# Side-chain swaps in an antibody Fv against a cob(I)yrinic acid a,c-diamide adenosyltransferase

The surface covered by this antibody Fv was largely helical, with a prominent tryptophan, a hydrophobic patch of leucine, alanine and methionine, and a polar area around an arginine. It belonged to cob(I)yrinic acid a,c-diamide adenosyltransferase from Ellagibacter. All structures and binding effects described here were computed, not measured.

Target sequence: MIHVYYGDGKGKTTAAMGFALRMLAAGGRVVIVQYLKDGESGEVRMLSDRLGVPVFAGVPTGKFTWEMTNEELAAVRKAHDKNLAAALDEVEASGARLLVLDEVLDALAMGLVDAAAVTRVLKRGTSELEVVLTGRNPSEDIASHADYLTEMVCKKHPFEQGVSSREGVEY

Starting design: VH: EVQLVESGGGLVQPGGSLRLSCAASGYTFRSYPMHWVRQAPGKGLEWIGGIEPSEGKTIFSPKFKGRFTISADTSKNTAYLQMNSLRAEDTAVYYCARLYNLNDLDYWGQGTLVTVSS VL: DIQMTQSPSSLSASVGDRVTITCRASSSIEFNFLHWYQQKPGKAPKLLIYSVTILESGVPSRFSGSRSGTDFTLTISSLQPEDFATYYCQQQNGKSTFGQGTKVEIK

In silico complex, binder last:
Amino acid sequence: MIHVYYGDGKGKTTAAMGFALRMLAAGGRVVIVQYLKDGESGEVRMLSDRLGVPVFAGVPTGKFTWEMTNEELAAVRKAHDKNLAAALDEVEASGARLLVLDEVLDALAMGLVDAAAVTRVLKRGTSELEVVLTGRNPSEDIASHADYLTEMVCKKHPFEQGVSSREGVEY
Amino acid sequence: EVQLVESGGGLVQPGGSLRLSCAASGYTFRSYPMHWVRQAPGKGLEWIGGIEPSEGKTIFSPKFKGRFTISADTSKNTAYLQMNSLRAEDTAVYYCARLYNLNDLDYWGQGTLVTVSS
Amino acid sequence: DIQMTQSPSSLSASVGDRVTITCRASSSIEFNFLHWYQQKPGKAPKLLIYSVTILESGVPSRFSGSRSGTDFTLTISSLQPEDFATYYCQQQNGKSTFGQGTKVEIK
């Protein structure tokens, strides 16, 4: 089934990684693709290093997208598409029951991933594979493929009065 | 809720200087770039430049490079636009706006008017 | 640098009309870093559409965006009185460029 976690609230990636943990606990195998991220977050490292989950991530630059040239953005797209292809090969080889496409909605919006390749993954929804997509907003096409469509809405946020990014909470 | 509040506008003589402030609240200031956009009376929007607050990297429109500088103070959640050698054509409403994760300017301040006149 | 040529510069239309505003990029844009803003008189601009096609939260479904090559289009399918505003496209890829704006007036 296809799961879309979207919105501008906290918890999209955390929910997806929580699903990955639940799948592992049930004896299922998981493959994770991260878009626009370096793969350095603590939960990803725990899943990869401690629990042996294959993670395909790593945009090889320390730049944000707004700092990048068109050549650098083209390299990011190529890396994203290569990672998805490698992840799909891993799903076939391992018999994974969950594929997480973290931040893929934002990569799709920017044009930093092959949209046809992602759509082909979603059309496999009759297979034994659960697919999770996260990001700010799905396109109408992506939303139409969702069996679960869950919005994370920010209702309240602490003001920056002495509160900064905290390890284990914001990252 | 995200709020951006510009201040520091006013009347200034040609050749003068002025520093504008953009106080941000309701989000993690250091995580998102801040951009400055101006609008002369009856005219369109004109991008000035932006700053990434955590490292202080700036980017400018070639038109403003050298006369304007952008800085930020993450302890005060405030971005600044320093304008030097002001001319009559710099008369405009000055906006700050947050650059969000898809390179969109998703929140804008109310603007502050700068009038350069003798 | 990429220039954004916006047309028309102004238009008048009746409530219920379909309105189309076009931005043309001076060179090919391979990515979707093009956004649309609405500005009402005396107010700050407001993000309307980001990444060519995606509506910002709270924007009515009568607004839509599209592209064909270097041409980007904002469409209002059935103009409402509250849509009286000036509309700007913006390319944001490192440096930024706004179109000159399109003023939409209600007849």
């Amino acid at each position: 089934m296809i799961h879309v976690y979207y919105g501008d609230g906290k918890g999209k990636t955390t929910a997806a990684m929580g699903f990955a943990l639940r799948m592992l606990a049930a004896g299922g195998r998981v493959v994770i693709v991260q878009y626009l991220k370096d793969g350095e977050s603590g939960e990803v490292r725990m899943l990869s290093d401690r629990l042996g989950v294959p993670v395909f991530a790593g945009v090889p630059t320390g730049k944000f997208t707004w700092e990048m040239t068109n050549e650098e953005l083209a390299a990011v797209r190529k890396a994203h598409d290569k990672n998805l292809a490698a992840a799909l090969d891993e799903v076939e080889a391992s018999g994974a029951r969950l594929l997480v496409l973290d931040e893929v909605l934002d990569a799709l919006a920017m044009g930093l991933v092959d949209a046809a390749a992602v759509t082909r993954v979603l059309k496999r929804g009759t297979s034994e594979l659960e697919v999770v997509l996260t990001g700010r907003n799905p396109s109408e096409d992506i939303a139409s493929h969702a069996d679960y469509l869950t919005e994370m809405v920010c209702k309240k946020h602490p003001f920056e009065q002495g509160v900064s990014s905290r390890e284990g909470v914001e990252y | 809720e995200v709020q951006l509040v510009e201040s520091g506008g006013g009347l200034v003589q040609p050749g003068g200087s002025l520093r504008l402030s953009c106080a941000a609240s309701g989000y993690t200031f250091r995580s998102y770039p801040m951009h400055w956009v101006r609008q002369a009376p009856g005219k369109g929007l004109e991008w000035i430049g932006g700053i990434e607050p955590s490292e202080g990297k700036t980017i400018f429109s070639p038109k403003f490079k050298g006369r304007f500088t952008i800085s930020a103070d993450t302890s005060k959640n405030t971005a600044y636009l320093q304008m030097n050698s002001l001319r009559a054509e710099d008369t405009a409403v000055y906006y700050c706006a947050r650059l969000y994760n898809l390179n969109d300017l998703d929140y804008w301040g109310q603007g502050t008017l700068v009038t350069v006149s003798s | 640098d990429i220039q954004m040529t916006q047309s028309p510069s102004s238009l008048s239309a009746s409530v219920g009309d379909r309105v189309t505003i076009t931005c043309r990029a001076s060179s090919s844009i391979e990515f979707n870093f093009l956004h649309w803003y609405q500005q009402k008189p005396g107010k700050a601009p407001k993000l309307l559409i980001y990444s060519v096609t995606i509506l910002e939260s709270g924007v009515p479904s009568r607004f839509s965006g599209s592209r064909s090559g270097t041409d980007f289009t904002l469409t209002i399918s059935s103009l409402q009185p509250e849509d009286f505003a000036t509309y700007y496209c913006q390319q944001q890829n490192g440096k930024s460029t706004f179109g000159q704006g399109t003023k939409v007036e209600i007849k």

Numbering ran sequentially along each chain, with no antibody scheme, and binder residues are labelled heavy or light. Each mutant was compared with its parent, the best design at that point.

## Heavy Y to M at position 100

This swap moved predicted binding downward and was dropped. Methionine lay against target R136 from CDR-H3, as tyrosine had. Neighbouring heavy N101 lost its hydrogen bond to that arginine and light I54 left target N137, losses that may have outweighed new contacts elsewhere.

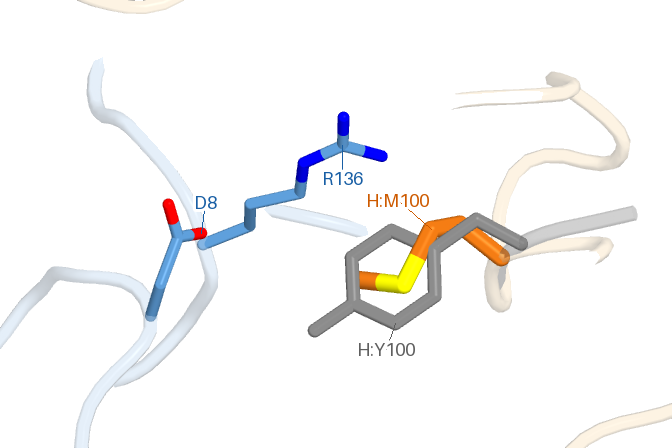
Heavy Y to M at position 100, with the old side chain in gray, the new one in orange, and target D8 and R136 in blue. These views use one predicted model apiece and draw its polar contacts as dashes; the text goes by what most predictions agree on, which may be fewer bonds.

## Light F to I at position 31

Incorporating isoleucine was predicted to reduce affinity sharply, so the parent stayed. The CDR-L1 phenylalanine had covered target L73, A74 and L112. The mutant could not be placed reliably, so poor coverage of that hydrophobic patch was only a possible explanation.

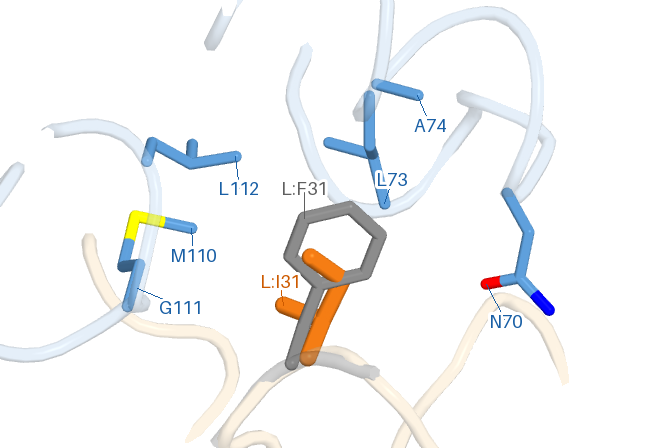
Light F to I at position 31, with target L73, A74 and L112.

## Light F to V at position 31

Introduced into the parent, valine produced a large loss in predicted binding and was discarded. It still reached target L73 and L112, but not A74. With isoleucine also faring badly, the patch seemed to need the reach and flat face of a ring as well as hydrophobicity.

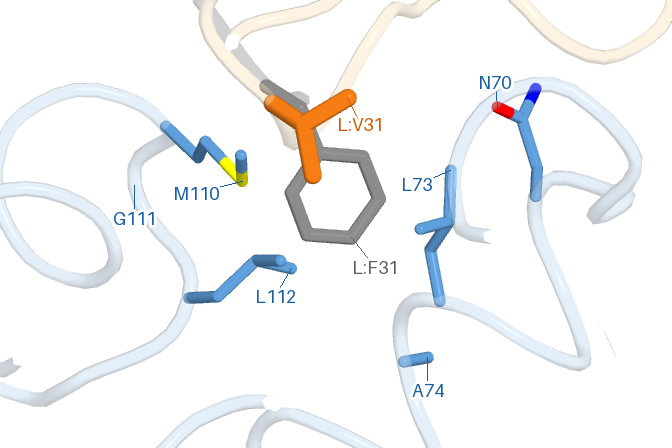
Light F to V at position 31, with target L73, A74 and L112.

## Light S to Y at position 51

Applied to the parent, this swap strongly disfavored modelled binding and was dropped. Tyrosine kept serine's contact with target A109 and added M110. However, heavy N101 and N103 lost their respective hydrogen bonds to target R136 and T65, and heavy L102 left target D106. The extra bulk probably disturbed CDR-H3.

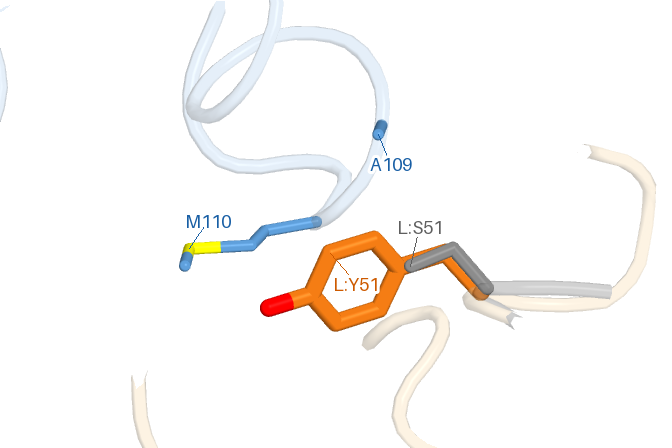
Light S to Y at position 51, beside target A109 and M110.

## Light N to M at position 32

The short version for this mutant was worse predicted binding, and the parent stayed. Methionine rested on target A109 and M110 and preserved the main-chain hydrogen bond with M110. It could not replace asparagine's hydrogen bond to the target A109 backbone, a plausible source of the loss.

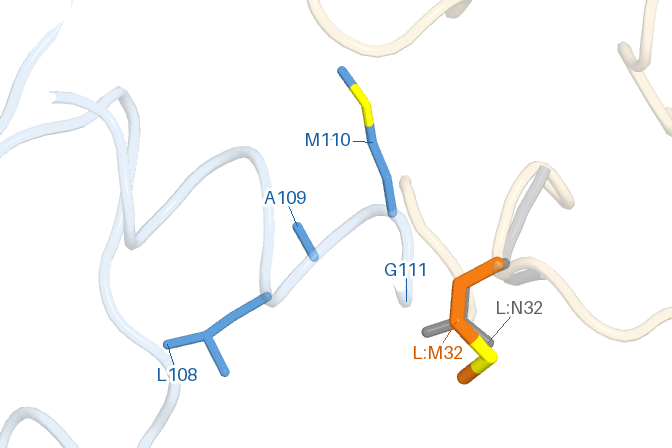
Light N to M at position 32, beside target A109 and M110.

## Heavy G to F at position 26

Mutant and parent were predicted to bind about equally, and glycine stayed. Both residues only grazed target H157 and F159 from CDR-H1, so the added ring apparently found little to bury itself against.

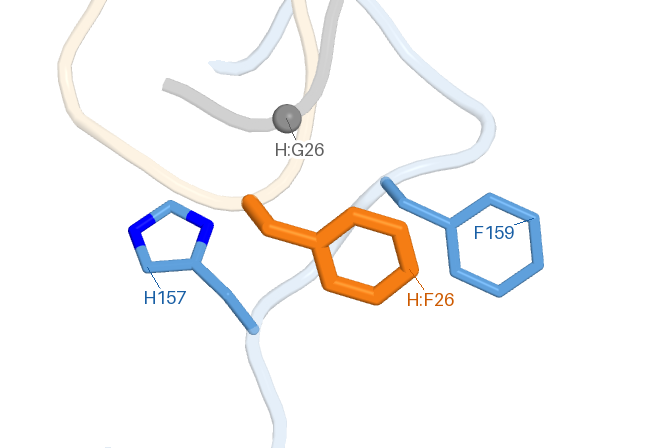
Heavy G to F at position 26, with target H157 and F159.

## Heavy D to Q at position 106

The predicted direction for binding was steeply downward, and the swap was dropped. Heavy D106 had made only marginal contact with target R136, and the mutant gave no dependable bound arrangement. The contacts did not explain so large a loss, though the acid may have supported the shape of CDR-H3 or complemented the arginine's charge.

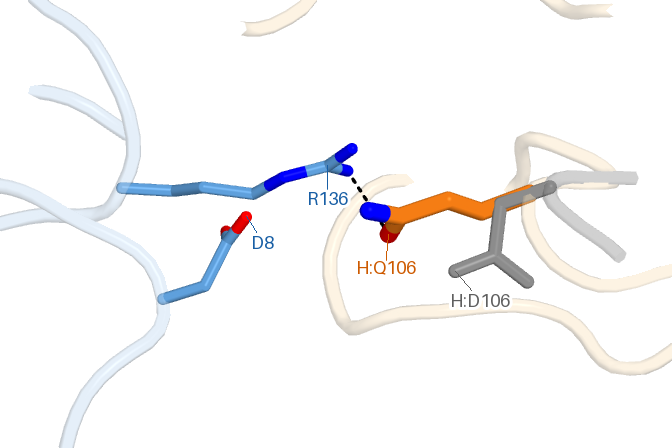
Heavy D to Q at position 106, with target D8 and R136.

## Heavy K to R at position 57

Incorporating arginine boosted predicted affinity, and this mutant became the parent. The CDR-H2 salt bridge to target E67 survived, and arginine added a hydrogen bond to the target G62 backbone, probably because its broad guanidinium group could serve two partners. Heavy P33, H35 and I59 gained contacts with target F64, W66 and E67 respectively, while heavy E52 left target W66.

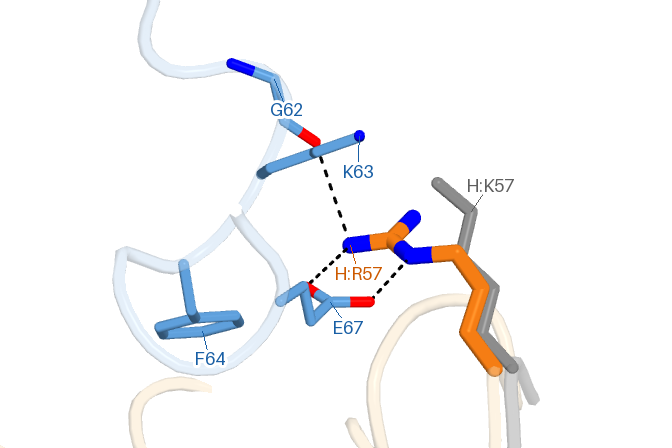
Heavy K to R at position 57, with target G62, F64 and E67.

## Light E to K at position 30 and light G to R at position 94

Introduced together, these swaps produced a gain in predicted binding, and both were carried forward. Light E30 had brushed target N70, whereas lysine held no consistent contact. In CDR-L3, light G94 had shared a main-chain hydrogen bond with target W66, whereas arginine bonded to the target E67 backbone and lay along E67 and M68.

Heavy L102 also gained contact with target F64 and T65, while heavy R57 lost its bond to target G62. The new arginine's contacts offered a plausible explanation, but neither swap was tested alone.

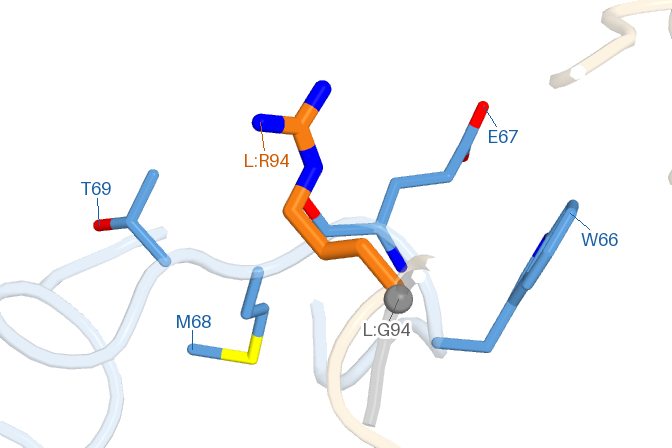
Light G to R at position 94, with target W66, E67, M68 and T69.

## Heavy D to R at position 104

Applied to the parent, this charge reversal strongly disfavored predicted binding and was discarded. Aspartate had formed a salt bridge with target R136, but arginine found no stable partner. The Fv shifted on the target, and heavy Y100 also lost hold of target R136. Replacing attraction with repulsion was the likely cause.

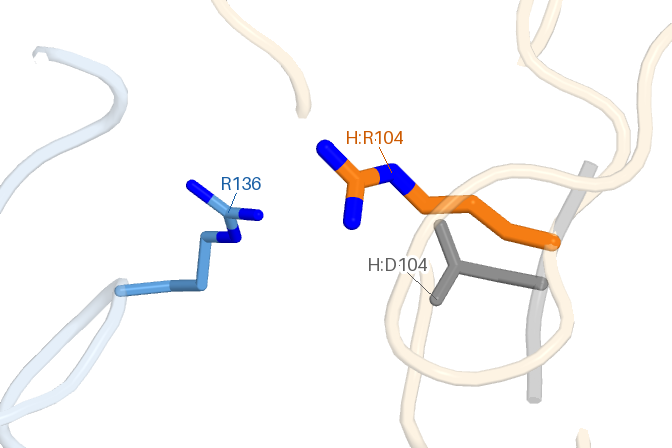
Heavy D to R at position 104, with target R136.

## Heavy L to T at position 102

In short, better binding was predicted, and this mutant became the parent. Leucine had most recently sat against target F64, T65 and W66. Threonine instead lay against target D106 and M110 and hydrogen-bonded to R136. A small side chain with both a methyl and a hydroxyl seemed to suit that mixed surface. Heavy P33 and E52 also gained contact with target F64.

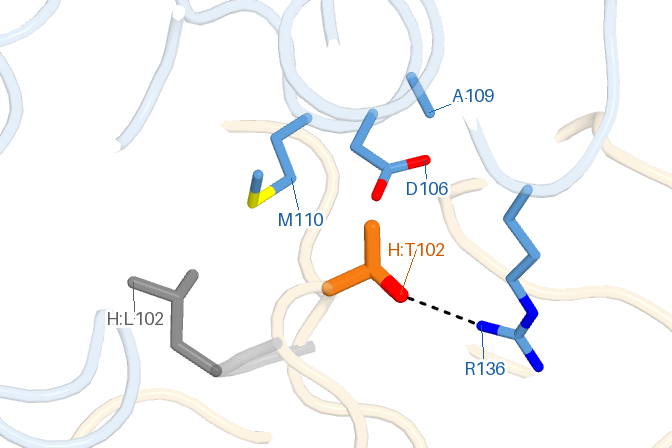
Heavy L to T at position 102, with the old binder overlaid on the new pose beside target D106, M110 and R136.

## Heavy Y to R at position 107

Set against the parent, this mutant was expected to bind about the same and was not kept. Tyrosine had scarcely reached target D8, whereas arginine formed a salt bridge with it. An ion pair at the interface edge may have repaid little more than the cost of shedding water.

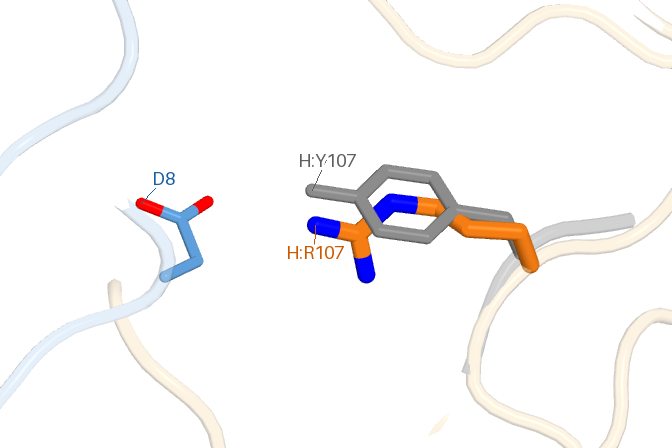
Heavy Y to R at position 107, with target D8.

## Heavy N to S at position 103

Predicted binding moved in no clear direction, and asparagine stayed. It had rested on target T65 and W66 and hydrogen-bonded to the W66 backbone, while serine only skimmed both residues. Those asparagine contacts apparently contributed little on balance.

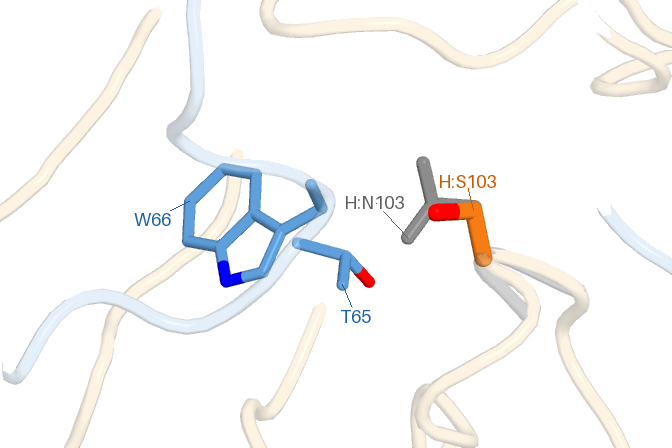
Heavy N to S at position 103, beside target T65 and W66.

## Heavy Y to W at position 27

Incorporating tryptophan left predicted affinity essentially unaltered, and the parent stayed. Tyrosine's faint contact with target H157 and F159 gave way to no lasting contact, again suggesting that this stretch of CDR-H1 was peripheral.

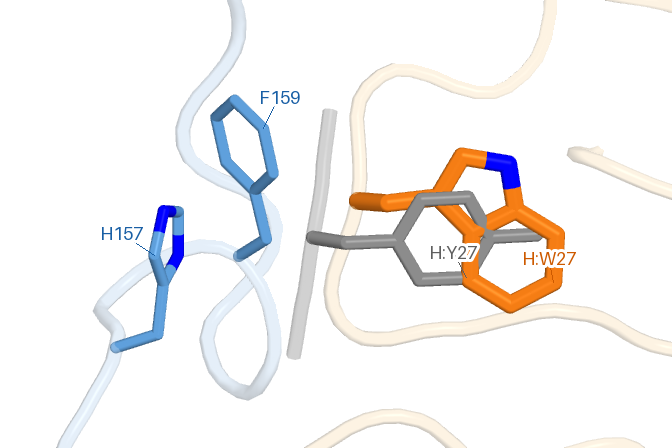
Heavy Y to W at position 27, with target H157 and F159.

## Heavy N to V at position 101 and light L to H at position 55

Introduced into the parent, the pair produced no net change in modelled binding, and neither was kept. Valine gave up asparagine's hydrogen bond to target D106, retained the main-chain bond to target T65, and nestled against target L36, T65 and D106. Light H55, like leucine, hardly met target N137.

Heavy Y100 gained a hydrogen bond to target D106, while heavy D106 and light Y50 gained polar contacts with target R136. Gains and losses may have cancelled.

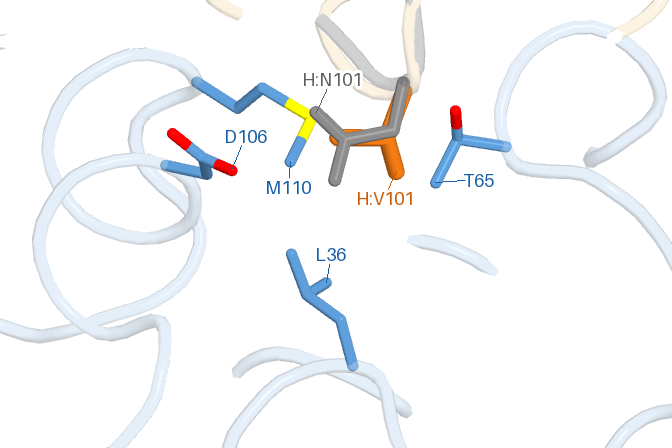
Heavy N to V at position 101, with target L36, T65 and D106.

## Heavy Y to F at position 27 and heavy Y to V at position 100

Applied together, these swaps were binding-neutral in the prediction and were not kept. Heavy F27 grazed only target H157, where tyrosine had also brushed F159. Heavy V100 gave up most of tyrosine's contact with target R136. A ring at heavy position 100 thus seemed dispensable here, although methionine had fared worse in an earlier parent and valine was never tested alone.

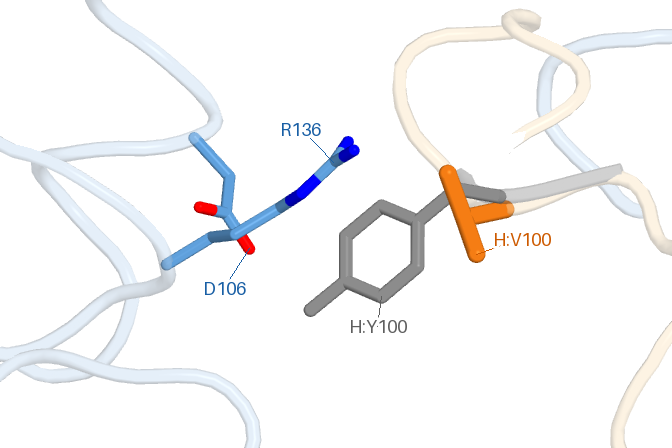
Heavy Y to V at position 100, with target D106 and R136.

## Heavy N to V at position 103

The short version was no expected change in binding, and the parent stayed. Valine still lay against target T65 and W66 but lacked the bond to the W66 backbone, and heavy N101 lost its main-chain bond to target T65. As with serine, the amide appeared unnecessary.

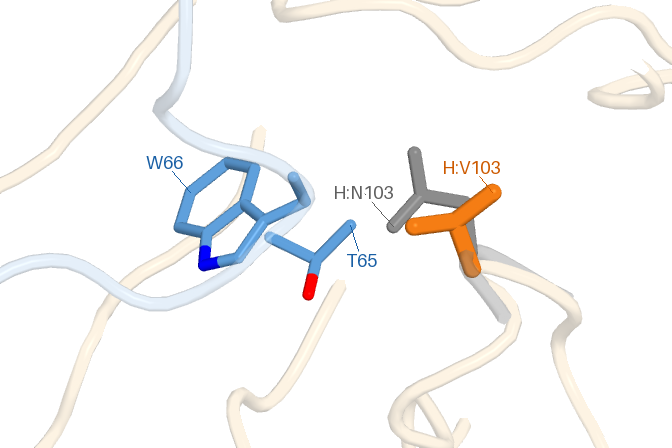
Heavy N to V at position 103, beside target T65 and W66.

## The resulting design

The best design carried heavy K to R at position 57, heavy L to T at position 102, light E to K at position 30 and light G to R at position 94. It was predicted to bind far better than the start, with a confidently modelled interface in which light K30 now rested on target N70.

Final design: VH: EVQLVESGGGLVQPGGSLRLSCAASGYTFRSYPMHWVRQAPGKGLEWIGGIEPSEGRTIFSPKFKGRFTISADTSKNTAYLQMNSLRAEDTAVYYCARLYNTNDLDYWGQGTLVTVSS VL: DIQMTQSPSSLSASVGDRVTITCRASSSIKFNFLHWYQQKPGKAPKLLIYSVTILESGVPSRFSGSRSGTDFTLTISSLQPEDFATYYCQQQNRKSTFGQGTKVEIK

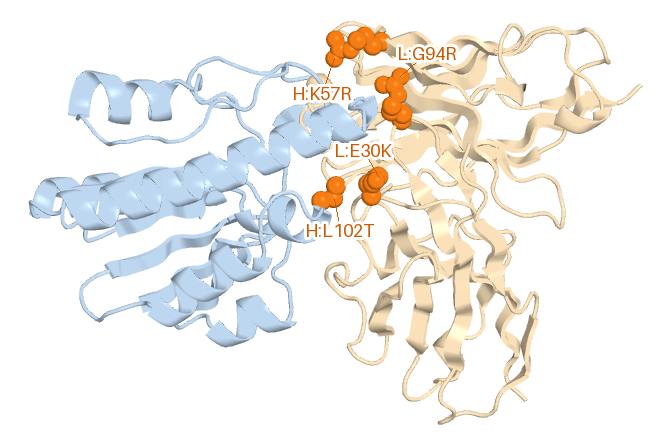
The whole final complex, with the target in pale blue, the binder in pale orange and side chains that differ from the start as orange spheres.

## What this target wanted from a binder

On the hydrophobic patch around target L73, A74 and L112, the predictions favored phenylalanine at light position 31. Beside target A109, they favored a hydrogen-bonding asparagine at light position 32 and a small residue at light position 51.

Target R136 was best served by acidic and polar partners: salt bridges from heavy D104 and light E56, a hydrogen bond from heavy T102, and heavy D106 nearby. Target W66 sat among heavy P33, H35, I59 and L99. Next to it, target E67 was met by arginines at heavy position 57 and light position 94, the latter favored in combination with light K30.

The predictions argued against branched aliphatic residues at light position 31, bulk at light position 51, methionine at light position 32 or heavy position 100, and removing the acids at heavy positions 104 and 106. The swaps tried at heavy positions 26, 27, 103 and 107 made little predicted difference.